User: The target is cytokinin riboside 5'-monophosphate phosphoribohydrolase from Bacteroidaceae: MEKIGIFCSASENIDKMYFESARRIGEWIGQTGKTLIYGGANLGLMECVARTVKENGGKVIGVVPTKLEENGRVSSLLDEVIHTRNLSDRKDIMTEKSDVLVALPGGVGTLDEVFHVIAAASIGYHHKKVIFYNEYGFYNELLKALKTLEEKGFARQPFSTYYEIANTPDELKEKIN

The starting design is a 63-residue minibinder: SNYPDLGEVFRLALDFLMASEGNDDDDEARAEFFAFARGKGYDDEEYKQDAFDLYKALRKMAS

This is the structural model for those sequences.
């Protein structure tokens, strides 16, 4: 897998351990010469991972709605910008352009993106997976709920068809490679 | 049993998370969620309960 999509927080007000986690992932993406596909914002974990990928020799592509670009919210680090008309189009393009999608810690926007990818896969629009990066257990409550939905038959396939869980950087590297 | 659309349960739970102020009383939150779901056209009690359980996980994670 060469093109790594990342969904994550743009908030600056999260624990620094999540920034340290994002830097480790960005370092590995850059050192292995991969391409980051992300939302292109100039804040939070988004900027942190993009900067680290660039500093380590990787390529950075932002998928940016025109309205956010007009508001000066776009990272200056982008090697390429893919312009979209709206947030819904952004999610579809990120899914299309990425070989795999990784969810770092985030809020409602990250959840919306993750759910979009999983739901689209569940009805056959694509065969890509979300990898929940669950260092420090950030996603534990969501993952319990998803397992319950699986047990209740909310999809025709096992949920391991749609997502995987990586609790460490080494687990993430193994699932991508 | 009938397997409802996974995307619909995701959307319902997430939409309520975004619309609500985060009521910590589970009984009150459930009543609010069920009213919200009925307003969207969902009347099946088991389905609404499953979607509410997902919403609670999202609420806890976002806190």
């Amino acid at each position: 897998m060469e093109k790594i999509g990342i969904f994550c927080s743009a908030s600056e007000n999260i624990d620094k351990m999540y920034f340290e986690s994002a830097r480790r992932i960005g370092e590995w993406i850059g050192q292995t010469g991969k391409t980051l596909i992300y939302g292109g914002a100039n804040l939070g974990l988004m900027e942190c991972v993009a900067r680290t990928v660039k500093e380590n020799g990787g390529k950075v592509i932002g998928v940016v709605p025109t309205k956010l670009e007009e508001n000066g919210r776009v990272s200056s680090l982008l090697d390429e910008v893919i312009h979209t008309r709206n947030l819904s189009d952004r999610k579809d393009i990120m899914t299309e352009k990425s070989d795999v999608l990784v969810a770092l810690p985030g809020g409602v926007g990250t959840l919306d993106e993750v759910f979009h990818v999983i739901a689209a896969a569940s009805i056959g629009y694509h065969h890509k997976k979300v990898i929940f990066y669950n260092e420090y257990g950030f996603y534990n409550e969501l993952l319990k709920a998803l397992k319950t939905l699986e047990e209740k038959g909310f999809a025709r396939q096992p949920f391991s068809t749609y997502y995987e869980i990586a609790n460490t950087p080494d687990e993430l590297k193994e699932k991508i490679n | 049993s009938n397997y409802p659309d996974l995307g619909e349960v995701f959307r319902l739970a997430l939409d309520f998370l975004m619309a609500s102020e985060g009521n910590d009383d589970d009984d009150e939150a459930r009543a609010e969620f069920f009213a919200f779901a009925r307003g969207k056209g969902y009347d099946d009690e088991e389905y609404k309960q499953d979607a509410f359980d997902l919403y609670k996980a999202l609420r806890k994670m976002a806190s």

Where does it sit?

Model: Its first and third helices cover a hydrophobic target surface that includes Val108, Leu111, Phe115, Leu149 and the loop residue Phe154, with charges at Lys91, Asp112, Glu141 and Lys152. Residues numbered above 63 are always the target's. All structures and effects on binding here are computed, not measured. Each design is compared with the parent, the best design so far.

User: Binder Phe10, in helix 1, rests against target Phe115, Ile118, Ala119 and Leu146. Does F10L favour binding or disfavour it?

Model: Favours it, by prediction, so this becomes the parent. Leu10 keeps Phe115 and Ile118, while binder Leu6 gains Ile118, Tyr162 and a backbone hydrogen bond with Phe154. Binder Arg11 moves away from both the like-charged Lys91 and its salt-bridge partner Asp112. The smaller side chain may let the start of the helix settle closer.

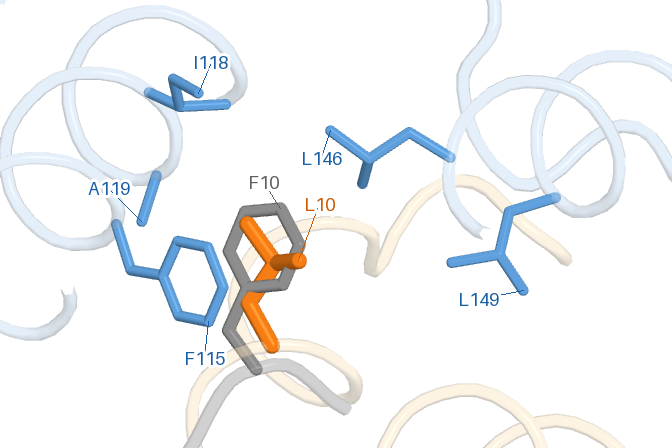
F10L, with the old side chain in gray, the new in orange, and target residues including Phe115 and Ile118 in blue. Here and below, any dashes link polar atoms that lie close in one sampled model; a bond that most other predictions lack is treated as absent in the text.

User: Binder Asp5, in the opening loop, grazes Phe154. How would binding shift with D5E?

Model: It would likely weaken sharply, so the parent stands. Glu5 forms a salt bridge with Arg156, binder Glu46 forms one with Lys152, and Arg11 returns to Asp112 and Lys91. These contacts don't explain so large a drop.

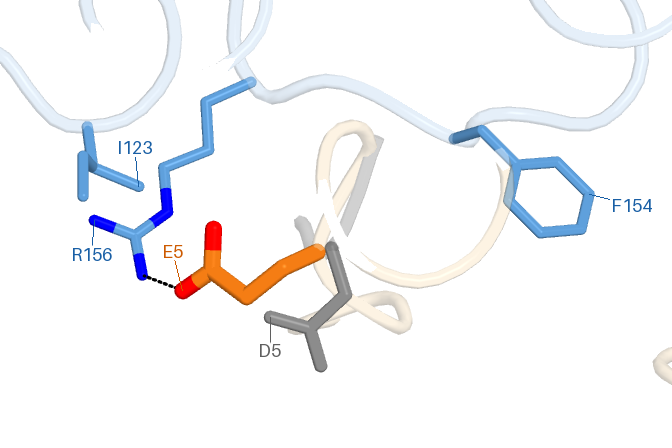
D5E beside target Ile123, Phe154 and Arg156.

User: Binder Tyr3, in that loop, touches Phe154. In helix 3, Asp50 touches Phe154 and forms a salt bridge with Lys152, and Leu58 meets Phe115. In what direction, if any, would Y3R, D50Y and L58F move binding?

Model: Steeply downward, in the prediction, and none is kept. No reliable complex emerges. Losing the salt bridge may contribute, but the mutations can't be separated.

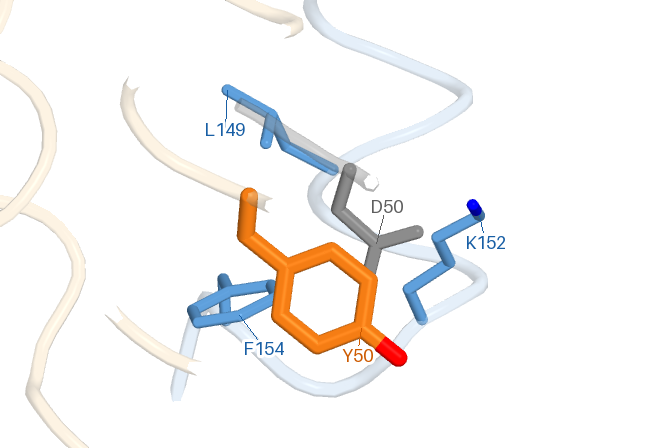
D50Y beside target Leu149, Lys152 and Phe154.

User: Is D50L alone, replacing that partner of Lys152 and Phe154, predicted to strengthen or weaken binding?

Model: Predicted to weaken it, so Asp50 stays. Leu50 touches both and adds Leu149, but the salt bridge goes, as do Leu6's backbone hydrogen bond and Val9's contact with Phe154. Added hydrophobic contact apparently doesn't replace the charge pair.

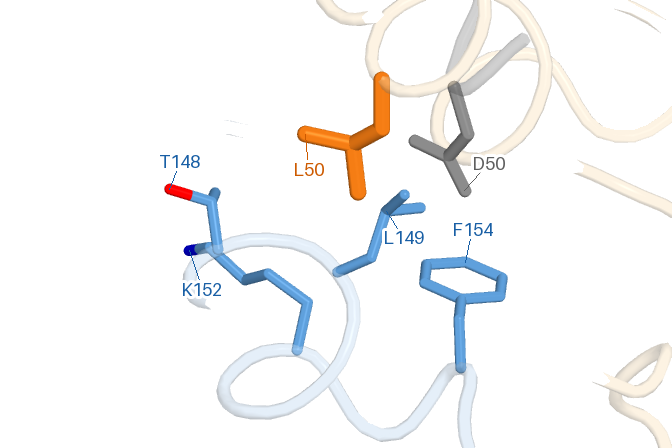
D50L among target Thr148, Leu149, Lys152 and Phe154.

User: Binder Ala62, at the end of helix 3, has no lasting target contact. Does A62L favour binding or disfavour it?

Model: The prediction favours it, and it joins the parent. Leu62 reaches Gly107 and Leu111, and binder Leu58 picks up Leu142. The longer side chain probably covers surface that alanine can't reach.

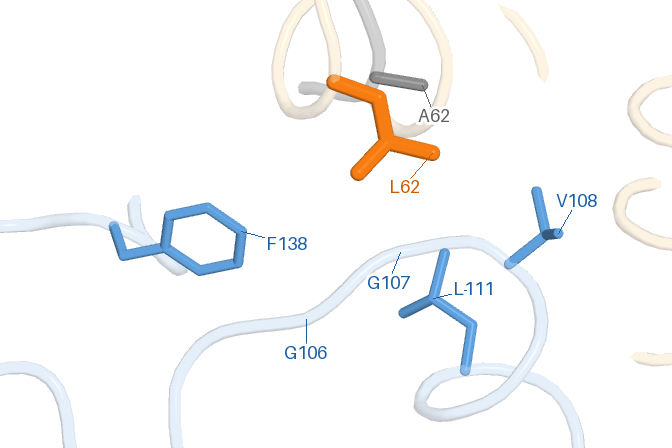
A62L near target Gly107, Val108 and Leu111.

User: Binder Pro4 and helix 3's Tyr47 lie against Phe154, while Asp5 brushes Ser122, Ile123 and Phe154. How would binding shift with P4Y, D5S and Y47F?

Model: It is predicted to strengthen, and all three carry forward. Phe47 holds Phe154, which Tyr4 and Ser5 only skim. Binder Asn2 and Leu6 gain packing against Phe154 and Val9 against Leu149, though Leu58 loses Leu142. A snugger fit around the target loop may be responsible, but no single mutation can take the credit.

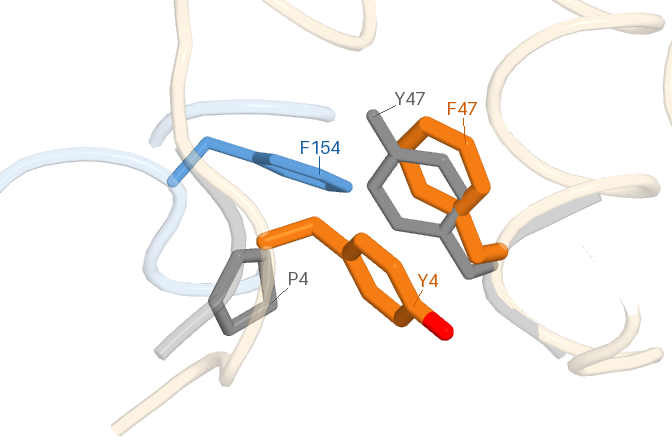
Y47F and P4Y around target Phe154.

User: In binder helix 1, Val9 touches Leu149 and Phe154, Leu10 touches Phe115, and Leu14 meets Leu111, Asp112 and Phe115. Which way, if any, would V9L, L10Y and L14V move binding?

Model: Far downward, as modelled, so the parent is unchanged. The binder can't be placed with confidence. Reshaping three interface side chains together plausibly spoils the helix's fit.

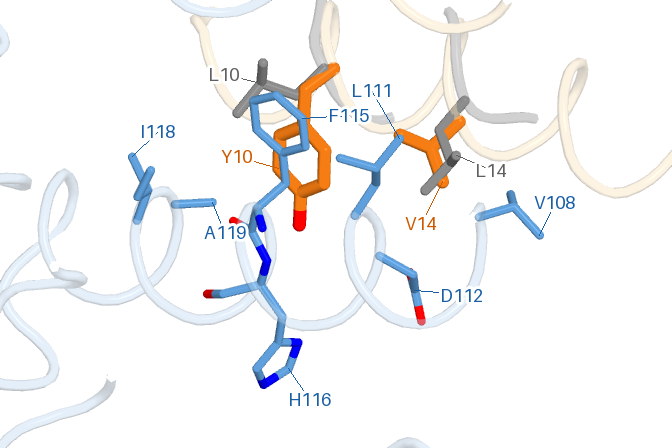
L10Y and L14V facing target Leu111, Asp112 and Phe115.

User: In the binder's loops, Ser1 grazes Gly153 and Asp43 has no regular target partner. Asp50 still meets Lys152 and Phe154. Is the design with S1R, D43Q and D50A predicted to bind more strongly or more weakly?

Model: Predicted to bind more weakly, and it is set aside. Arg1 and Gln43 make no lasting contact, while Ala50 keeps Phe154 but loses Lys152. The missing salt bridge is the likeliest cause, in line with D50L.

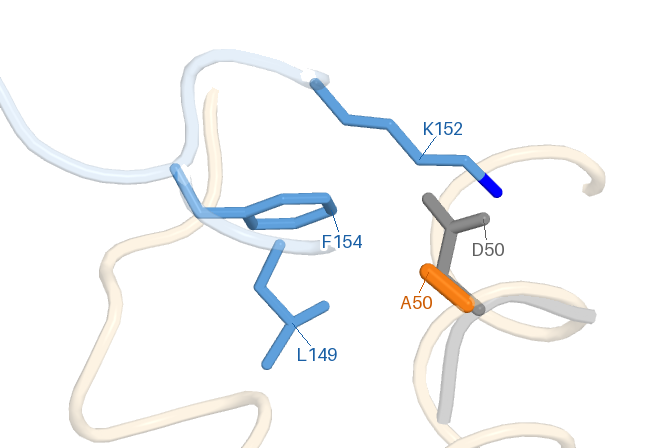
D50A beside target Leu149, Lys152 and Phe154.

User: Binder Lys60, in helix 3, forms a salt bridge with Glu141. Does K60H favour binding or disfavour it?

Model: Neither, the prediction suggests, so Lys60 stays. His60 hydrogen-bonds to Glu141, as does the backbone of binder Met61, and Leu62 gains contact with Leu111. These may offset the lost charge pair.

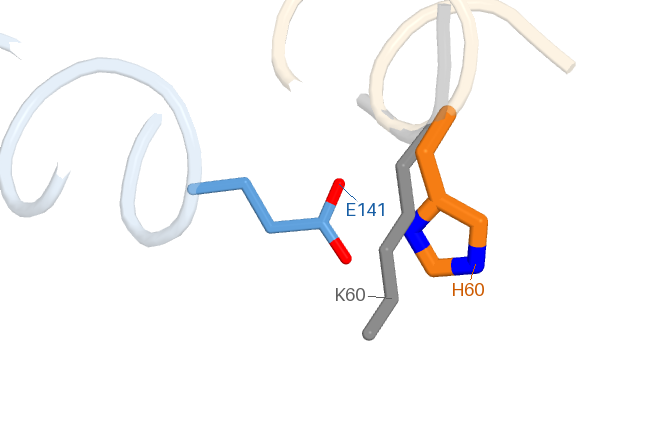
K60H beside target Glu141.

User: Binder Leu10 touches Phe115, Arg11 pairs with Asp112 near Lys91, and helix 3's Leu54 skims Leu142, Ala145 and Leu149. How would binding shift with L10K, R11V and L54F?

Model: It is expected to weaken greatly, and none is kept. There is no dependable bound structure. Burying lysine's charge against Phe115 is a plausible cost, though this design doesn't isolate it.

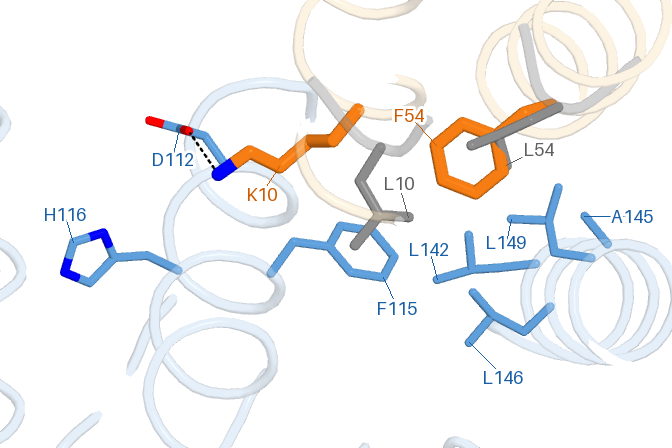
L10K and L54F with target Phe115, Leu142 and Leu149.

User: Binder Leu10 sits on Phe115, helix 1's Met18 on Val108, and helix 3's Met61 on Leu111, Phe138 and Tyr139. In what direction, if any, would L10W, M18F and M61V move binding?

Model: Strongly downward, by prediction, so the parent holds. The binder shifts: Trp10 lands on Leu111 and Leu142, Val61 on Phe115, and Phe18 just reaches Thr148. Contacts from Asn2 to Phe154, Leu6 to Tyr162 and Ala57 to Glu141 disappear. The redistributed bulk probably doesn't fit the original orientation.

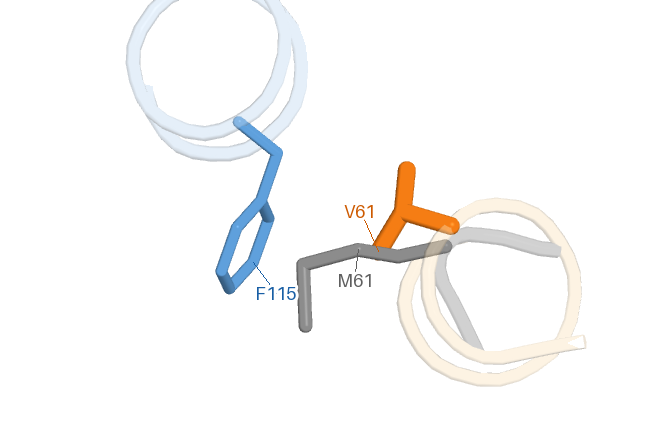
M61V near target Phe115, with the old binder laid onto the new pose.

User: Binder Asn2, in the opening loop, leans on Phe154. Is N2G predicted to strengthen or weaken binding?

Model: Neither; predicted binding stays about the same, and Asn2 remains. Gly2 has no lasting contact, so this one seems dispensable.

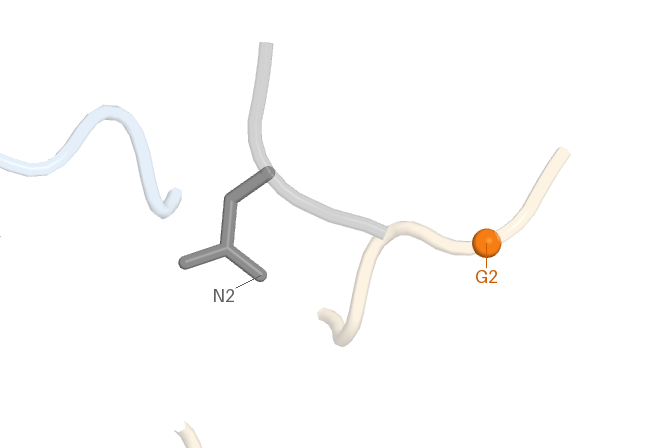
N2G, with the old binder laid onto the new pose and no target residue close enough to draw.

User: Binder Leu14 meets Leu111, Asp112 and Phe115, Leu17 in the same helix meets Val108, and Leu62 meets Gly107. Do L14F, L17I and L62A favour binding or disfavour it?

Model: They heavily disfavour it in the prediction and are dropped. No trustworthy placement results. L62A undoes an earlier gain, and phenylalanine may crowd position 14, but their shares are unknown.

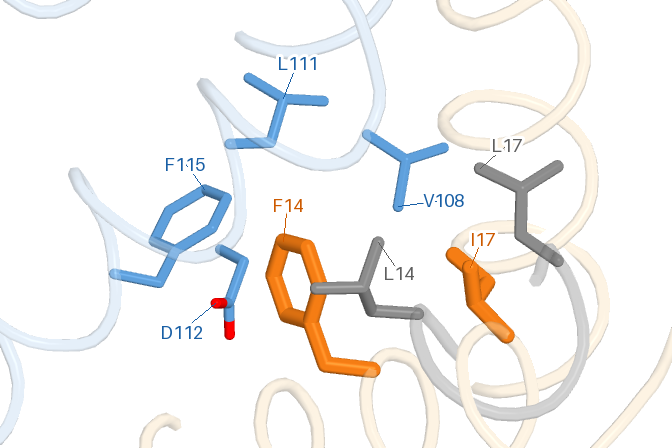
L14F and L17I facing target Val108, Leu111, Asp112 and Phe115.

User: Binder Leu6, in helix 1, nestles among Ile118, Ser122, Phe154, Phe159 and Tyr162. Leu17 touches Val108, and Phe47 touches Phe154. How would binding shift with L6W, L17K and F47Y?

Model: Predicted binding falls a long way, so the parent stays. The bound arrangement is too uncertain to read. Tryptophan may be too large for Leu6's pocket, and lysine may suit Val108 poorly.

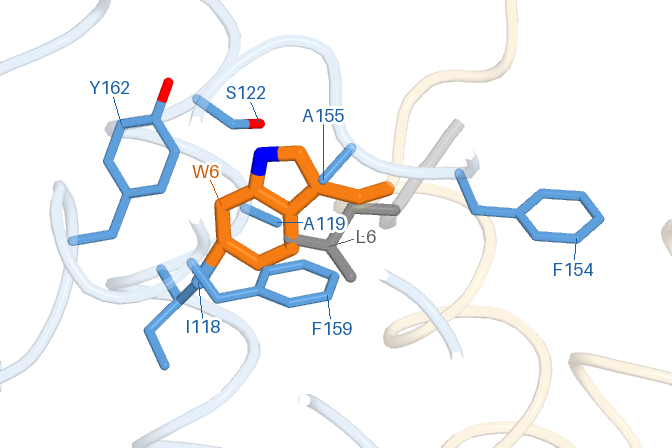
L6W among target Ile118, Ser122, Phe154, Phe159 and Tyr162.

User: Which way, if any, would binding move with F47A alone, removing the binder ring that rests on Phe154?

Model: Downward, as computed, so Phe47 is retained. Ala47 no longer holds the target, suggesting that the contact between the rings matters.

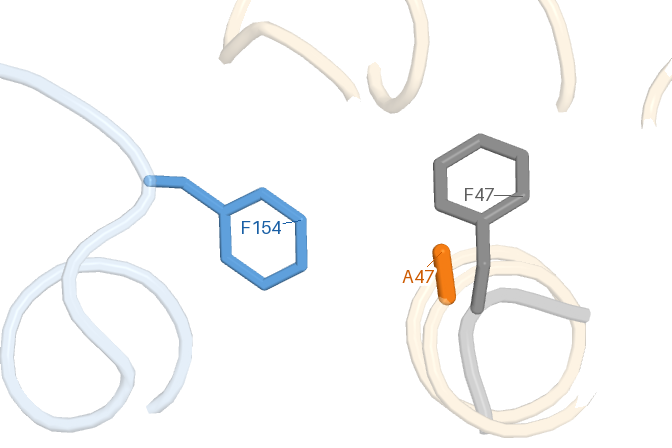
F47A beside target Phe154.

User: Binder Leu17 lies against Val108. Is L17V predicted to strengthen or weaken binding?

Model: Neither; the prediction is about level, and Leu17 stays. Val17 only grazes Val108, while binder Met61 gains Leu142 and Leu62 gains Leu111. This position seems to tolerate a smaller hydrophobic residue.

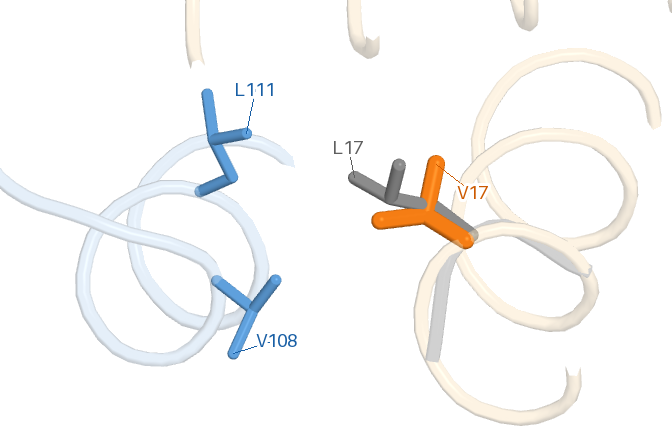
L17V near target Val108 and Leu111.

User: Binder Asn2 touches Phe154, Met18 touches Val108, and Asp50 meets Lys152 and Phe154. Do N2S, M18K and D50A favour binding or disfavour it?

Model: Disfavour it, by prediction, and none carries forward. Lys18 keeps Val108 and adds a salt bridge to Asp112, but Ala50 loses Lys152, and Ser2 and Leu6 lose their packing against Phe154. Since N2G is tolerated, D50A is a likelier cause than N2S, while M18K's own effect is unknown.

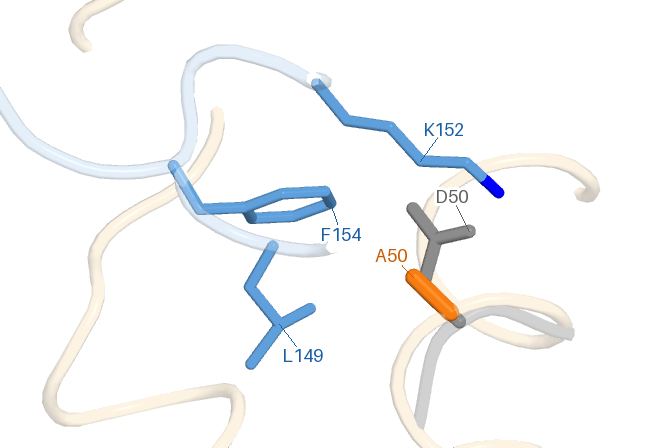
D50A with target Leu149, Lys152 and Phe154.

User: Binder Arg38, in helix 2, has no stable target contact. Asp50 pairs with Lys152, and Met61 touches Leu111, Phe138 and Tyr139. How would binding shift with R38E, D50A and M61L?

Model: It is expected to weaken, leaving the parent in place. Glu38 stays off the target, Ala50 loses Lys152, and Leu61 loses Leu111, which Leu62 picks up. Packing of Leu6 on Phe154 and Ala57 on Glu141 also goes. The lost salt bridge again probably contributes.

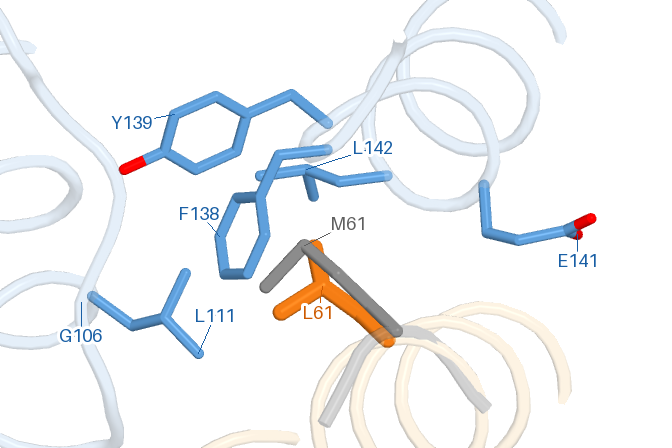
M61L among target Leu111, Phe138 and Tyr139.

User: Binder Val9 sits against Leu149 and Phe154. In what direction, if any, would V9M move binding?

Model: Downward, in the prediction, so Val9 stays. Met9 keeps both contacts, but Leu6 loses its backbone hydrogen bond, and Asp50 trades packing on Lys152 and Phe154 for Leu149. The longer side chain may nudge the target loop away.

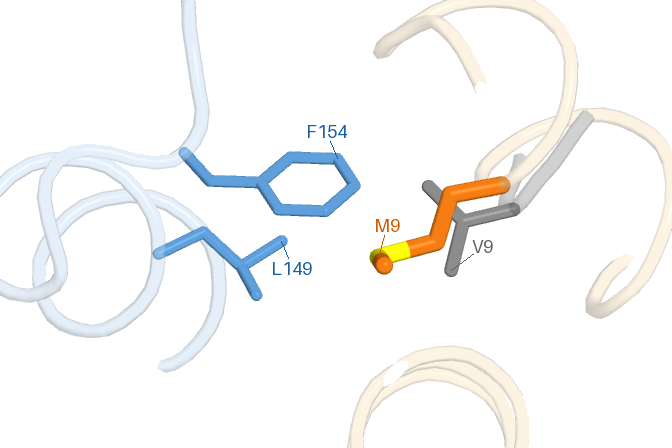
V9M beside target Leu149 and Phe154.

User: Which design comes out best overall?

Model: The one carrying P4Y, D5S, F10L, Y47F and A62L, which has a confidently modelled interface and is predicted to bind far better than the start: SNYYSLGEVLRLALDFLMASEGNDDDDEARAEFFAFARGKGYDDEEFKQDAFDLYKALRKMLS

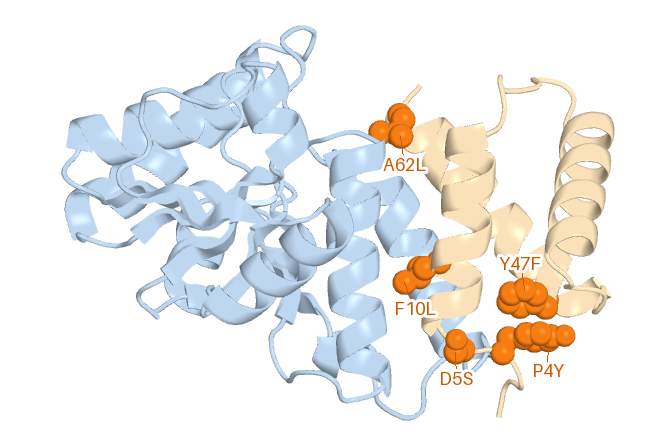
The whole final complex, with the target pale blue, the binder pale orange, and side chains that differ from the start as orange spheres.

User: What does this target want from a binder?

Model: The predictions favour modestly sized hydrophobic side chains along helix 1: Leu6 in the pocket by Ile118 and Phe159, with its backbone bonded to Phe154, a compact Val9, and Leu10 and Leu14 on Phe115. Support for Leu6 and Leu14 is less direct, since they change only alongside other residues.

On helix 3, they favour an aromatic ring at 47 against Phe154, Asp50 paired with Lys152, and leucine at 62 reaching Gly107, with Met61 covering Leu111, Phe138 and Tyr139. There is some latitude elsewhere, as glycine at 2, valine at 17 and histidine at 60 each leave predicted binding about level.

They disfavour replacing Asp50, removing the ring at 47, lengthening Val9 and placing glutamate at 5. Combinations that put bulky aromatics at 6, 10 or 14, or a charge at 10, also fare badly. An extra salt bridge is no guarantee of better predicted binding, so the safer course is to preserve the fit around target Phe115 and Phe154.